Substitutions in a nanobody against a helix-hairpin-helix protein

The target is a helix-hairpin-helix domain-containing protein from Acidobacteriota, possibly one domain of it: MPSENQIAISESAINVNNASLKELEKLPRVGEKIARRIIEHREKFGSFRRAEHLLLIDGISDANFREMKNFVRVE

The starting binder is a nanobody of 122 residues: QVQLQESGGGLVQAGGSLRLSCAASGTSLNIEYSGWYRQAPGKERELVASIESPDFPIYADSVKGRFTISRDNAKNTVYLQMNSLKPEDTAVYYCAVIVLRRGNPGDLSAYWGQGTQVTVSS

A model of the two together, with the target as the first chain:
Amino acid sequence: MPSENQIAISESAINVNNASLKELEKLPRVGEKIARRIIEHREKFGSFRRAEHLLLIDGISDANFREMKNFVRVE
Amino acid sequence: QVQLQESGGGLVQAGGSLRLSCAASGTSLNIEYSGWYRQAPGKERELVASIESPDFPIYADSVKGRFTISRDNAKNTVYLQMNSLKPEDTAVYYCAVIVLRRGNPGDLSAYWGQGTQVTVSS
Repeated sequence: MPSENQIAISESAINVNNASLKELEKLPRVGEKIARRIIEHREKFGSFRRAEHLLLIDGISDANFREMKNFVRVE
Repeated sequence: QVQLQESGGGLVQAGGSLRLSCAASGTSLNIEYSGWYRQAPGKERELVASIESPDFPIYADSVKGRFTISRDNAKNTVYLQMNSLKPEDTAVYYCAVIVLRRGNPGDLSAYWGQGTQVTVSS
């Protein structure tokens, strides 16, 4: 399988700055509570400027972020 | 690998001031983000102020105009100047940093301090 499949997966990556609650819940180990915290953060403090800032969300561990980082983008 | 030491908390009268410090120590520190968070009893932890590289400070609405975040990159230290303190500012204040590792792109970690108590009496 060529690298174009990775591009299609990357284009389906979830934009944490505009994703809905249901879209955020598709992320590995992200349930409703963590998804609400992501939305609350971006609404109160503005858009995430880097994907790594998700590590500051209560409930997202280092291991969890390493698992999800290939499924998120920041625009 | 990264150790955070908070200091500067304590008991203060309403209207008073405190300056919190958070010193980061460790090898090969490339701190991209520093933040101050607080947690009052029975409440969730909340962001108070943050600063990232290059300097881009962000404040919670409840502290704007009263608190100032700053950093000293030579000392790997972030400060929170807290003026016009109110009883509702009473909380344990935690420092957090995100370290960018130069040898391992995408190998990032957040580190948290153990917290420093700030108590504001009326």

The site lies between target residues 37 and 69, on helices and connecting loops, and mixes charged, aromatic and aliphatic side chains. Numbering is sequential along each chain, without an antibody scheme, and CDR1 to CDR3 are the nanobody's variable loops. All structures and outcomes here come from computation, and none has been measured.

Each variant is built on the best design so far, called the reference, and compared with it. The first reference is the starting nanobody, which the model cannot place on the target with confidence.

1. What does Gly106Ser do in CDR3? Result: predicted affinity is about the same. The serine only grazes the target's Lys69, which seems too little to anchor the binder. Gly106 stays.

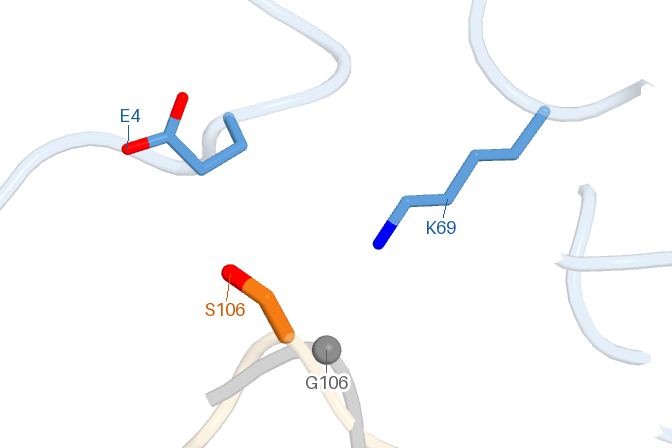
Gly106Ser near target Glu4 and Lys69, with the old side chain gray, the new one orange and target residues blue. Each close-up shows one of several predicted models, with close polar atoms joined by dashes; only those that persist from model to model count as bonds in the text.

2. How does Ile58Arg fare in CDR2? Result: the modelled interaction gets stronger. Where there was no reliable pose, the arginine now lies against the target's Phe45 and Arg49 and hydrogen bonds to the backbone of its Ser47. A long side chain with a polar tip can both cover a ring and reach a backbone oxygen, which may outweigh the nearby positive charge. This variant becomes the reference.

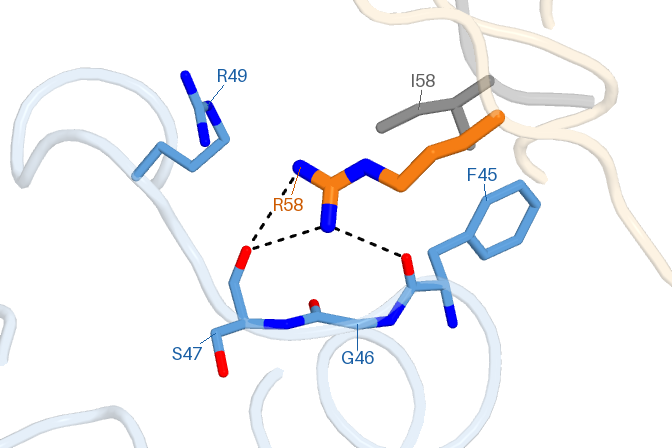
Ile58Arg with target Phe45, Gly46, Ser47 and Arg49.

3. What follows from Leu108Met in CDR3? Result: computed binding goes up. Leucine rests on the target's Glu52, while methionine touches its Arg50 as well. Charged residues have hydrocarbon stems, and the flexible, unbranched methionine probably fits along them more easily. Met108 is carried forward.

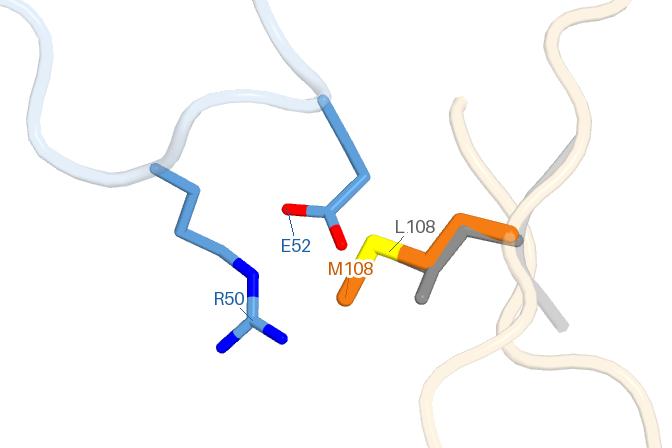
Leu108Met with target Arg50 and Glu52.

4. What happens with Ala110Arg in CDR3? Result: predicted affinity is much lower. Alanine sits against the target's Leu55, whereas arginine hydrogen bonds to the backbone of target Leu55 and Ile60. The target's His53 trades its hydrogen bond with binder Glu32 for one with binder Glu52, and binder Trp112 leaves target Leu56. The bulky side chain appears to displace the binder, at a cost the new bonds do not repay. Ala110 stays.

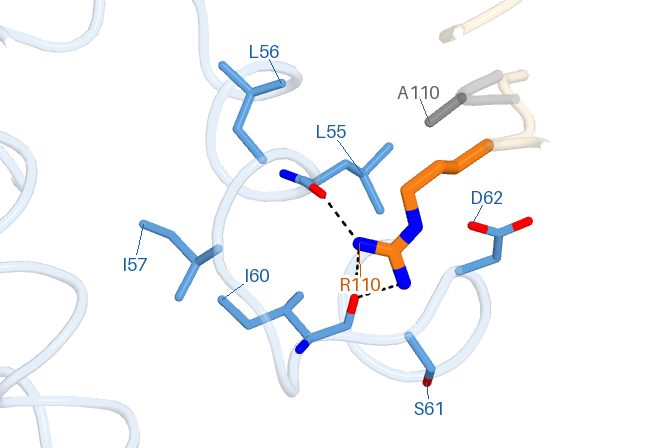
Ala110Arg with target Leu55, Leu56, Ile57, Ile60, Ser61 and Asp62.

5. Does Tyr59Phe in CDR2 make a difference? Result: computed binding holds roughly steady. Either ring just brushes the target's Phe45, so the tyrosine hydroxyl seems to contribute little. The reference keeps Tyr59.

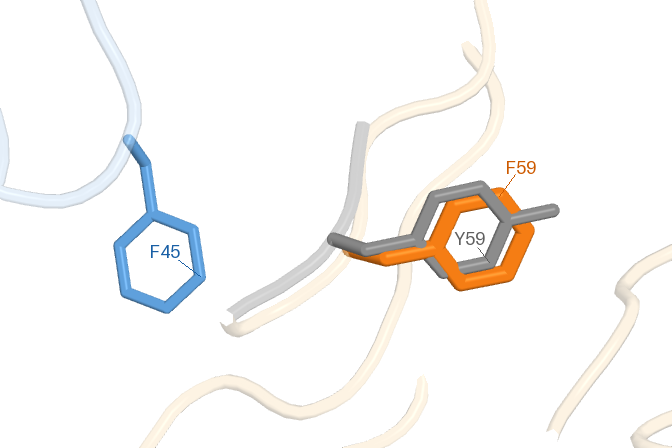
Tyr59Phe with target Phe45.

6. What is the effect of Ser50Leu in CDR2? Result: the variant scores far below the reference. Serine has no lasting contact, while leucine reaches the target's Phe45, and binder Tyr37 gains a hydrogen bond to the backbone of target Leu56. Binder Arg58 even moves away from the like-charged target Arg49. But binder Glu32 loses both target Arg50 and His53, suggesting that leucine fits only by shifting its neighbors. Ser50 remains.

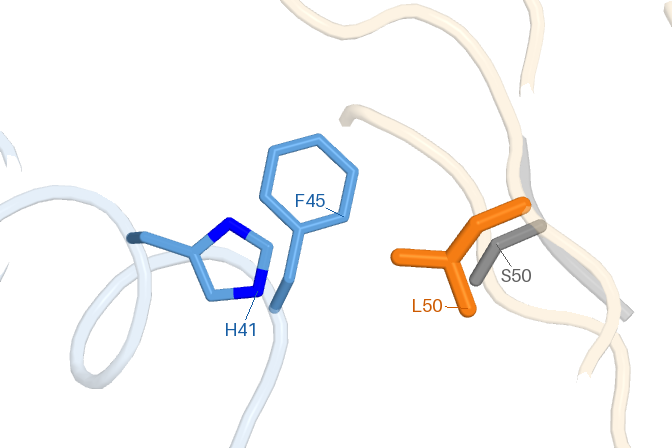
Ser50Leu with target His41 and Phe45.

7. How do Glu32His in CDR1 and Met108Gln in CDR3 work together? Result: the modelled interaction gets much weaker. His32 lies on the target's Arg50 and Glu52 but lacks glutamate's hydrogen bond to its His53. Gln108 keeps target Glu52 and gives up Arg50. Binder Ile98 picks up target Glu52, while binder Ala110 loses target Leu55. Removing an acid from beside an arginine may hurt, as may making position 108 polar, but the pair cannot separate these effects. Neither is kept.

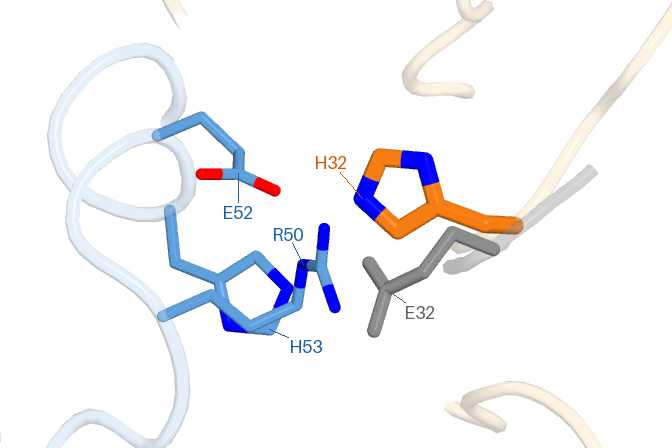
Glu32His, from the variant that also carries Met108Gln, with target Arg50, Glu52 and His53.

8. What about Ser50Met with Tyr59Met, both in CDR2? Result: computed binding drops sharply. Met50 reaches the target's His41 and Phe45, where serine made no steady contact, and Met59 skims Phe45 as tyrosine did. The contacts alone do not explain the loss. Crowding at position 50 would fit the leucine variant too, though losing the ring at 59 could also matter. The reference stands.

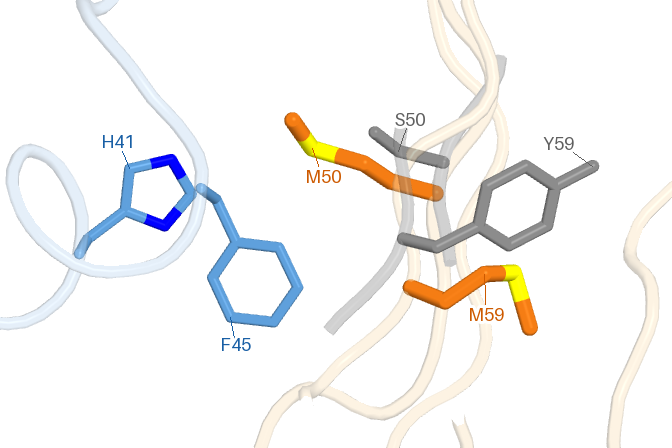
Ser50Met and Tyr59Met with target His41 and Phe45.

9. What comes of Ser50Val in CDR2 with Asp107Glu in CDR3? Result: predicted affinity is higher. Val50 settles against the target's Phe45, while position 107 has no steady contact before or after. Binder Tyr33 gains packing and a hydrogen bond with target His41, and binder Tyr37 bonds to the backbone of target Leu56. Binder Phe56 and Arg58 draw away from target Arg49, and Arg58 loses its bond to target Ser47. Compact valine plausibly fills a space too tight for leucine or methionine, although its effect is not isolated. Both substitutions enter the reference.

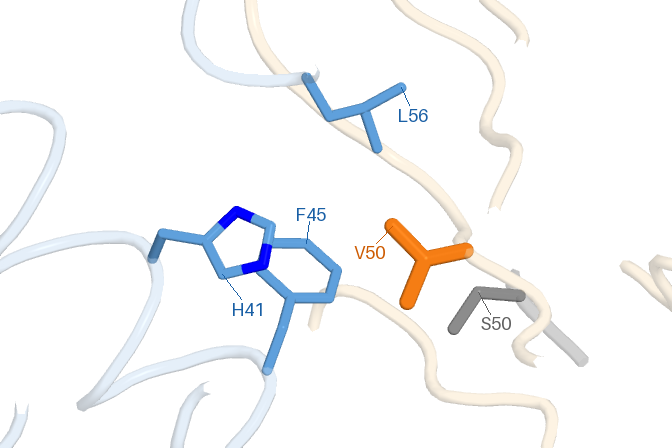
Ser50Val, from the variant that also carries Asp107Glu, with target His41, Phe45 and Leu56.

10. Where does Tyr33Ile in CDR1 lead? Result: the modelled interaction becomes far weaker. Tyrosine touches the target's His41, His53 and Leu56 and hydrogen bonds to His41. Isoleucine keeps only His53 and Leu56. Binder Ala96, Ile98 and Ala110 each lose a contact too, despite a new salt bridge from binder Glu107 to target Arg66. Hydrophobicity alone apparently cannot replace the ring's reach and its hydroxyl. Tyr33 stays.

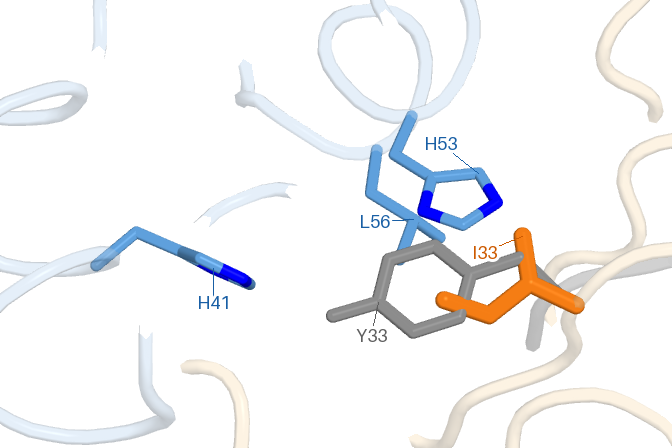
Tyr33Ile with target His41, His53 and Leu56.

11. How does Met108Val in CDR3 compare? Result: it scores about level with the reference. Valine keeps the target's Glu52 and exchanges its Arg50 for its Leu55 and Phe65. Target Leu56 gains binder Leu47 as a partner and loses binder Ala96. This looks like an even trade between nonpolar contacts, and Met108 is retained.

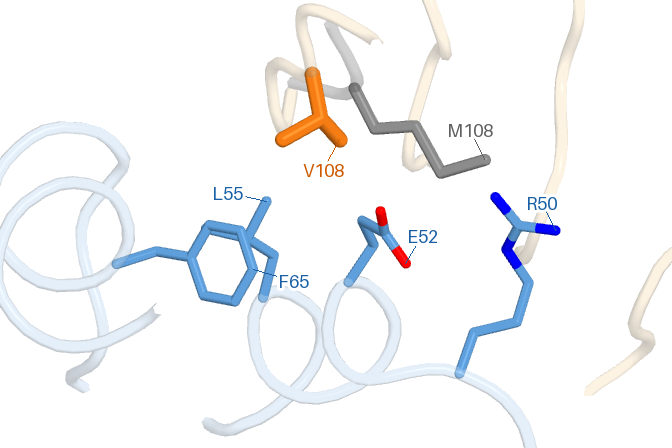
Met108Val with target Arg50, Glu52, Leu55 and Phe65.

12. What does Ser109Phe bring to CDR3? Result: predicted affinity is essentially unchanged. Serine lightly touches the target's Leu55 and Asp62. The ring rests more fully on Asp62, but binder Ala96 loses target Leu56, and the two effects may cancel. The reference keeps Ser109.

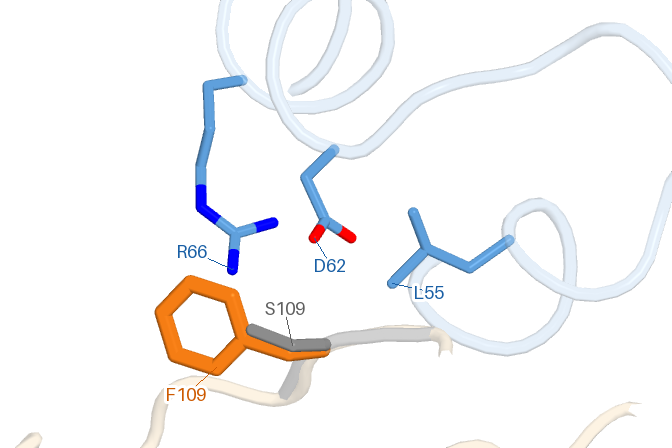
Ser109Phe with target Leu55, Asp62 and Arg66.

13. What happens with Ile98Met in CDR3? Result: computed binding goes down a long way. Methionine keeps isoleucine's contacts with the target's His53, Leu55 and Leu56 and adds its Glu52, and binder Phe56 regains target Arg49. However, binder Tyr33 loses target His41, and binder Tyr37 loses a hydrogen bond to the backbone of target Asp58. A longer side chain in this central spot may pry the surfaces apart. The substitution is dropped.

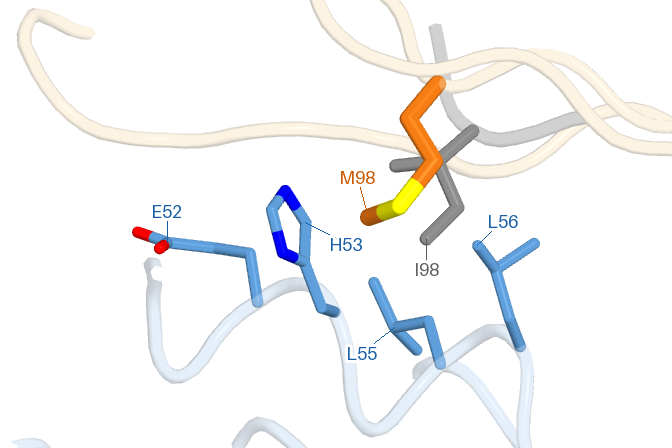
Ile98Met with target Glu52, His53, Leu55 and Leu56.

14. How does the binder respond to Glu52Trp in CDR2? Result: the variant scores well below the reference. Glutamate lies against the target's Arg49 and His53 and forms a salt bridge with Arg49. Tryptophan spreads over target Phe45, Gly46, Ser47, Arg49 and His53 and bonds to the Phe45 backbone, but cannot pair charges. Binder Tyr33 again loses target His41, and binder Tyr37 its bond to target Asp58. The wider contact seems a poor exchange for these polar links, so the glutamate stays.

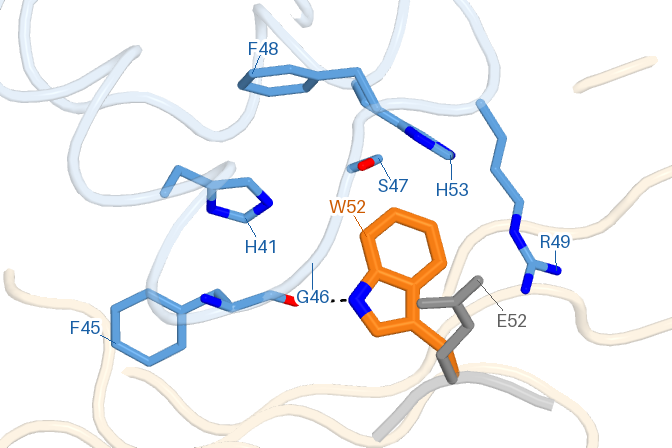
Glu52Trp, with the old binder laid onto the new pose, beside target His41, Phe45, Gly46, Ser47, Phe48, Arg49 and His53.

15. What does Tyr33Asn do in CDR1? Result: predicted affinity is far lower. Like isoleucine, asparagine touches the target's His53 and Leu56 but misses its His41. Some CDR2 contacts are gained, while the salt bridge from binder Arg45 to target Asp58 breaks. A short polar and a short nonpolar replacement both lose, suggesting that this position needs tyrosine's length. Tyr33 is kept.

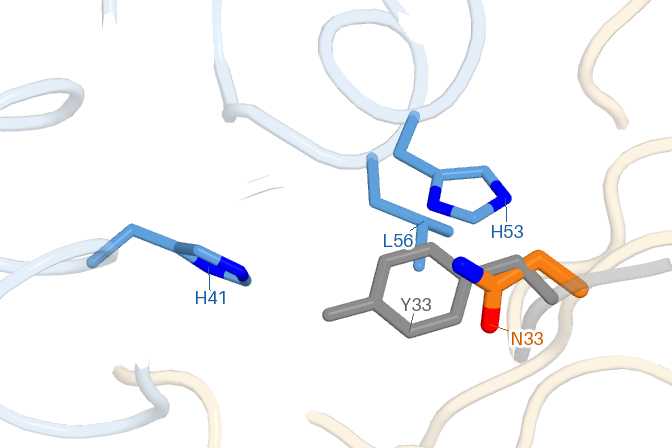
Tyr33Asn with target His41, His53 and Leu56.

16. What is the outcome of Gly35Gln in CDR1? Result: the modelled interaction weakens greatly. Glycine hardly meets the target's Leu56, whereas glutamine presses against it. Binder Arg45 and Trp112 gain contacts, but binder Tyr37 loses its bonds to the backbone of target Leu56 and Asp58, and binder Tyr33 no longer rests on target His41. Glycine probably leaves the room that Leu56 needs, and it stays.

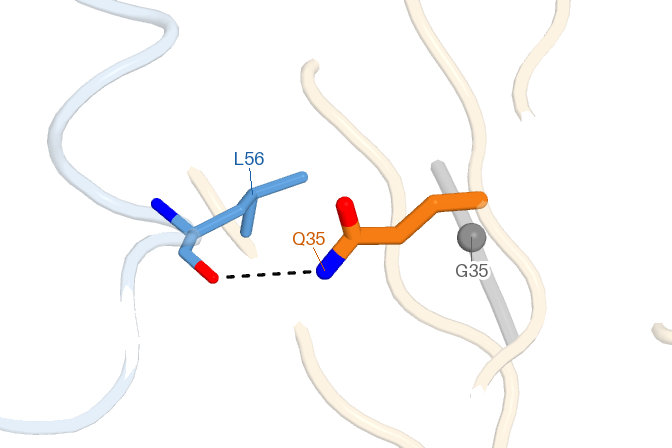
Gly35Gln with target Leu56.

17. How does Arg58Pro fare in CDR2? Result: computed binding falls steeply. In the current reference, arginine lies on the target's Phe45 and hydrogen bonds to its backbone. Proline keeps the packing but has no hydrogen bond donor, and it may also distort the binder's backbone. Binder Tyr37 loses target Asp58, and binder Tyr33 its packing on target His41. Arg58 remains.

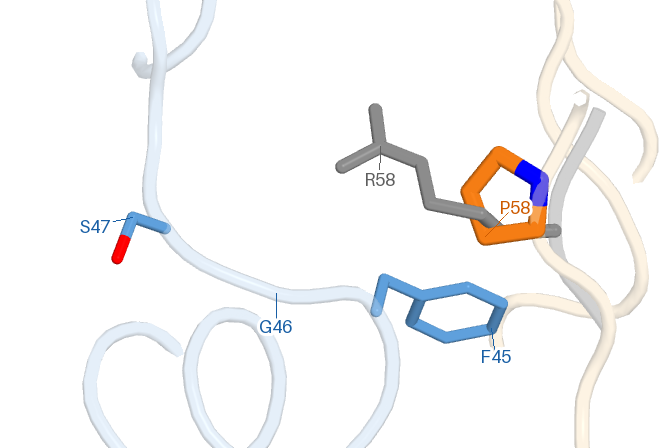
Arg58Pro with target Phe45, Gly46 and Ser47.

18. What do Ile98Val and Ser109Phe do together in CDR3? Result: the variant scores above the reference. Val98 keeps the target's Leu55 and Leu56 and releases its His53, while Phe109 covers target Asp62 and Arg66. Binder Glu107 forms salt bridges with target Arg66 and Lys69, binder Phe56 returns to target Arg49, and binder Ala96 loses target Leu56. Ser109Phe alone made little difference, so Val98 appears to matter, by itself or in concert with the ring. Its smaller size may let the loop settle closer. Both are carried forward.

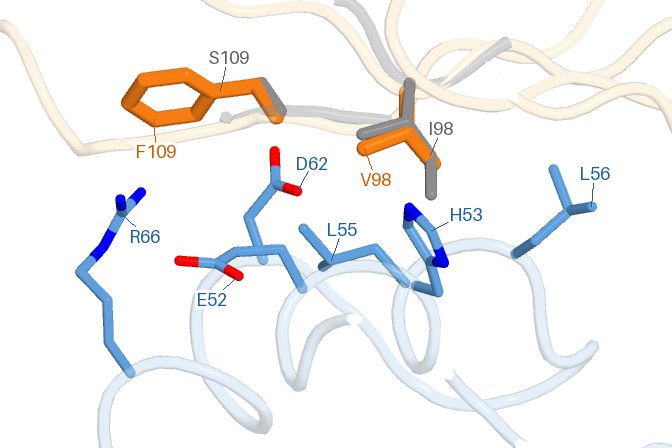
Ile98Val and Ser109Phe with target Glu52, His53, Leu55, Leu56, Asp62 and Arg66.

This last variant is the best overall, carrying Ser50Val, Ile58Arg, Ile98Val, Asp107Glu, Leu108Met and Ser109Phe. It has a confidently modelled interface and scores far above the start.

Its sequence is: QVQLQESGGGLVQAGGSLRLSCAASGTSLNIEYSGWYRQAPGKERELVAVIESPDFPRYADSVKGRFTISRDNAKNTVYLQMNSLKPEDTAVYYCAVVVLRRGNPGEMFAYWGQGTQVTVSS

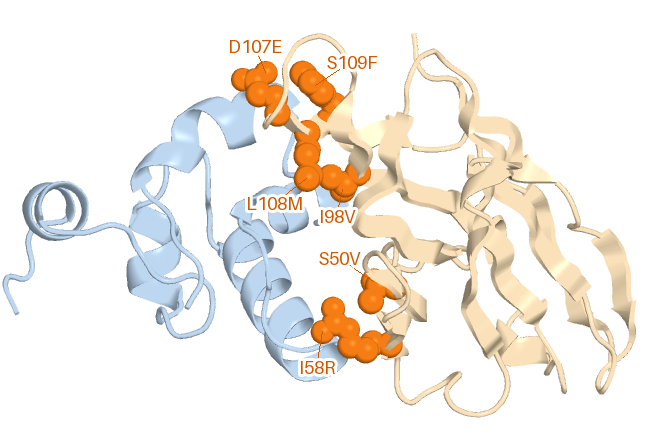
The whole final complex, with the target pale blue, the binder pale orange and the side chains that differ from the start as orange spheres.

What does this target want from a binder? At its hydrophobic center, the predictions favor small side chains: binder Val98 and Ala110 against target Leu55, with Val98 also on target Leu56 and binder Gly35 leaving it room. Target Phe45 is covered by binder Leu47, Val50, Arg58 and Ala60, and Arg58 also donates a hydrogen bond to its backbone. Binder Tyr33 reaches target His41, and binder Tyr37 bonds to the backbone of target Leu56 and Asp58.

Around that center, the predictions favor complementary charges: binder Glu52 with target Arg49, binder Glu107 with target Arg66 and Lys69, binder Arg45 with target Asp58, and binder Glu32 beside target Arg50 and His53. Binder position 108 accepts methionine or valine, and a ring at 109 can cover target Asp62 and Arg66.

The predictions disfavor long side chains at binder positions 35, 50, 98 and 110, shortening Tyr33, proline at 58, and trading the acid at 52 for bulk. In these models, an extra local contact is seldom worthwhile when it costs established hydrogen bonds elsewhere.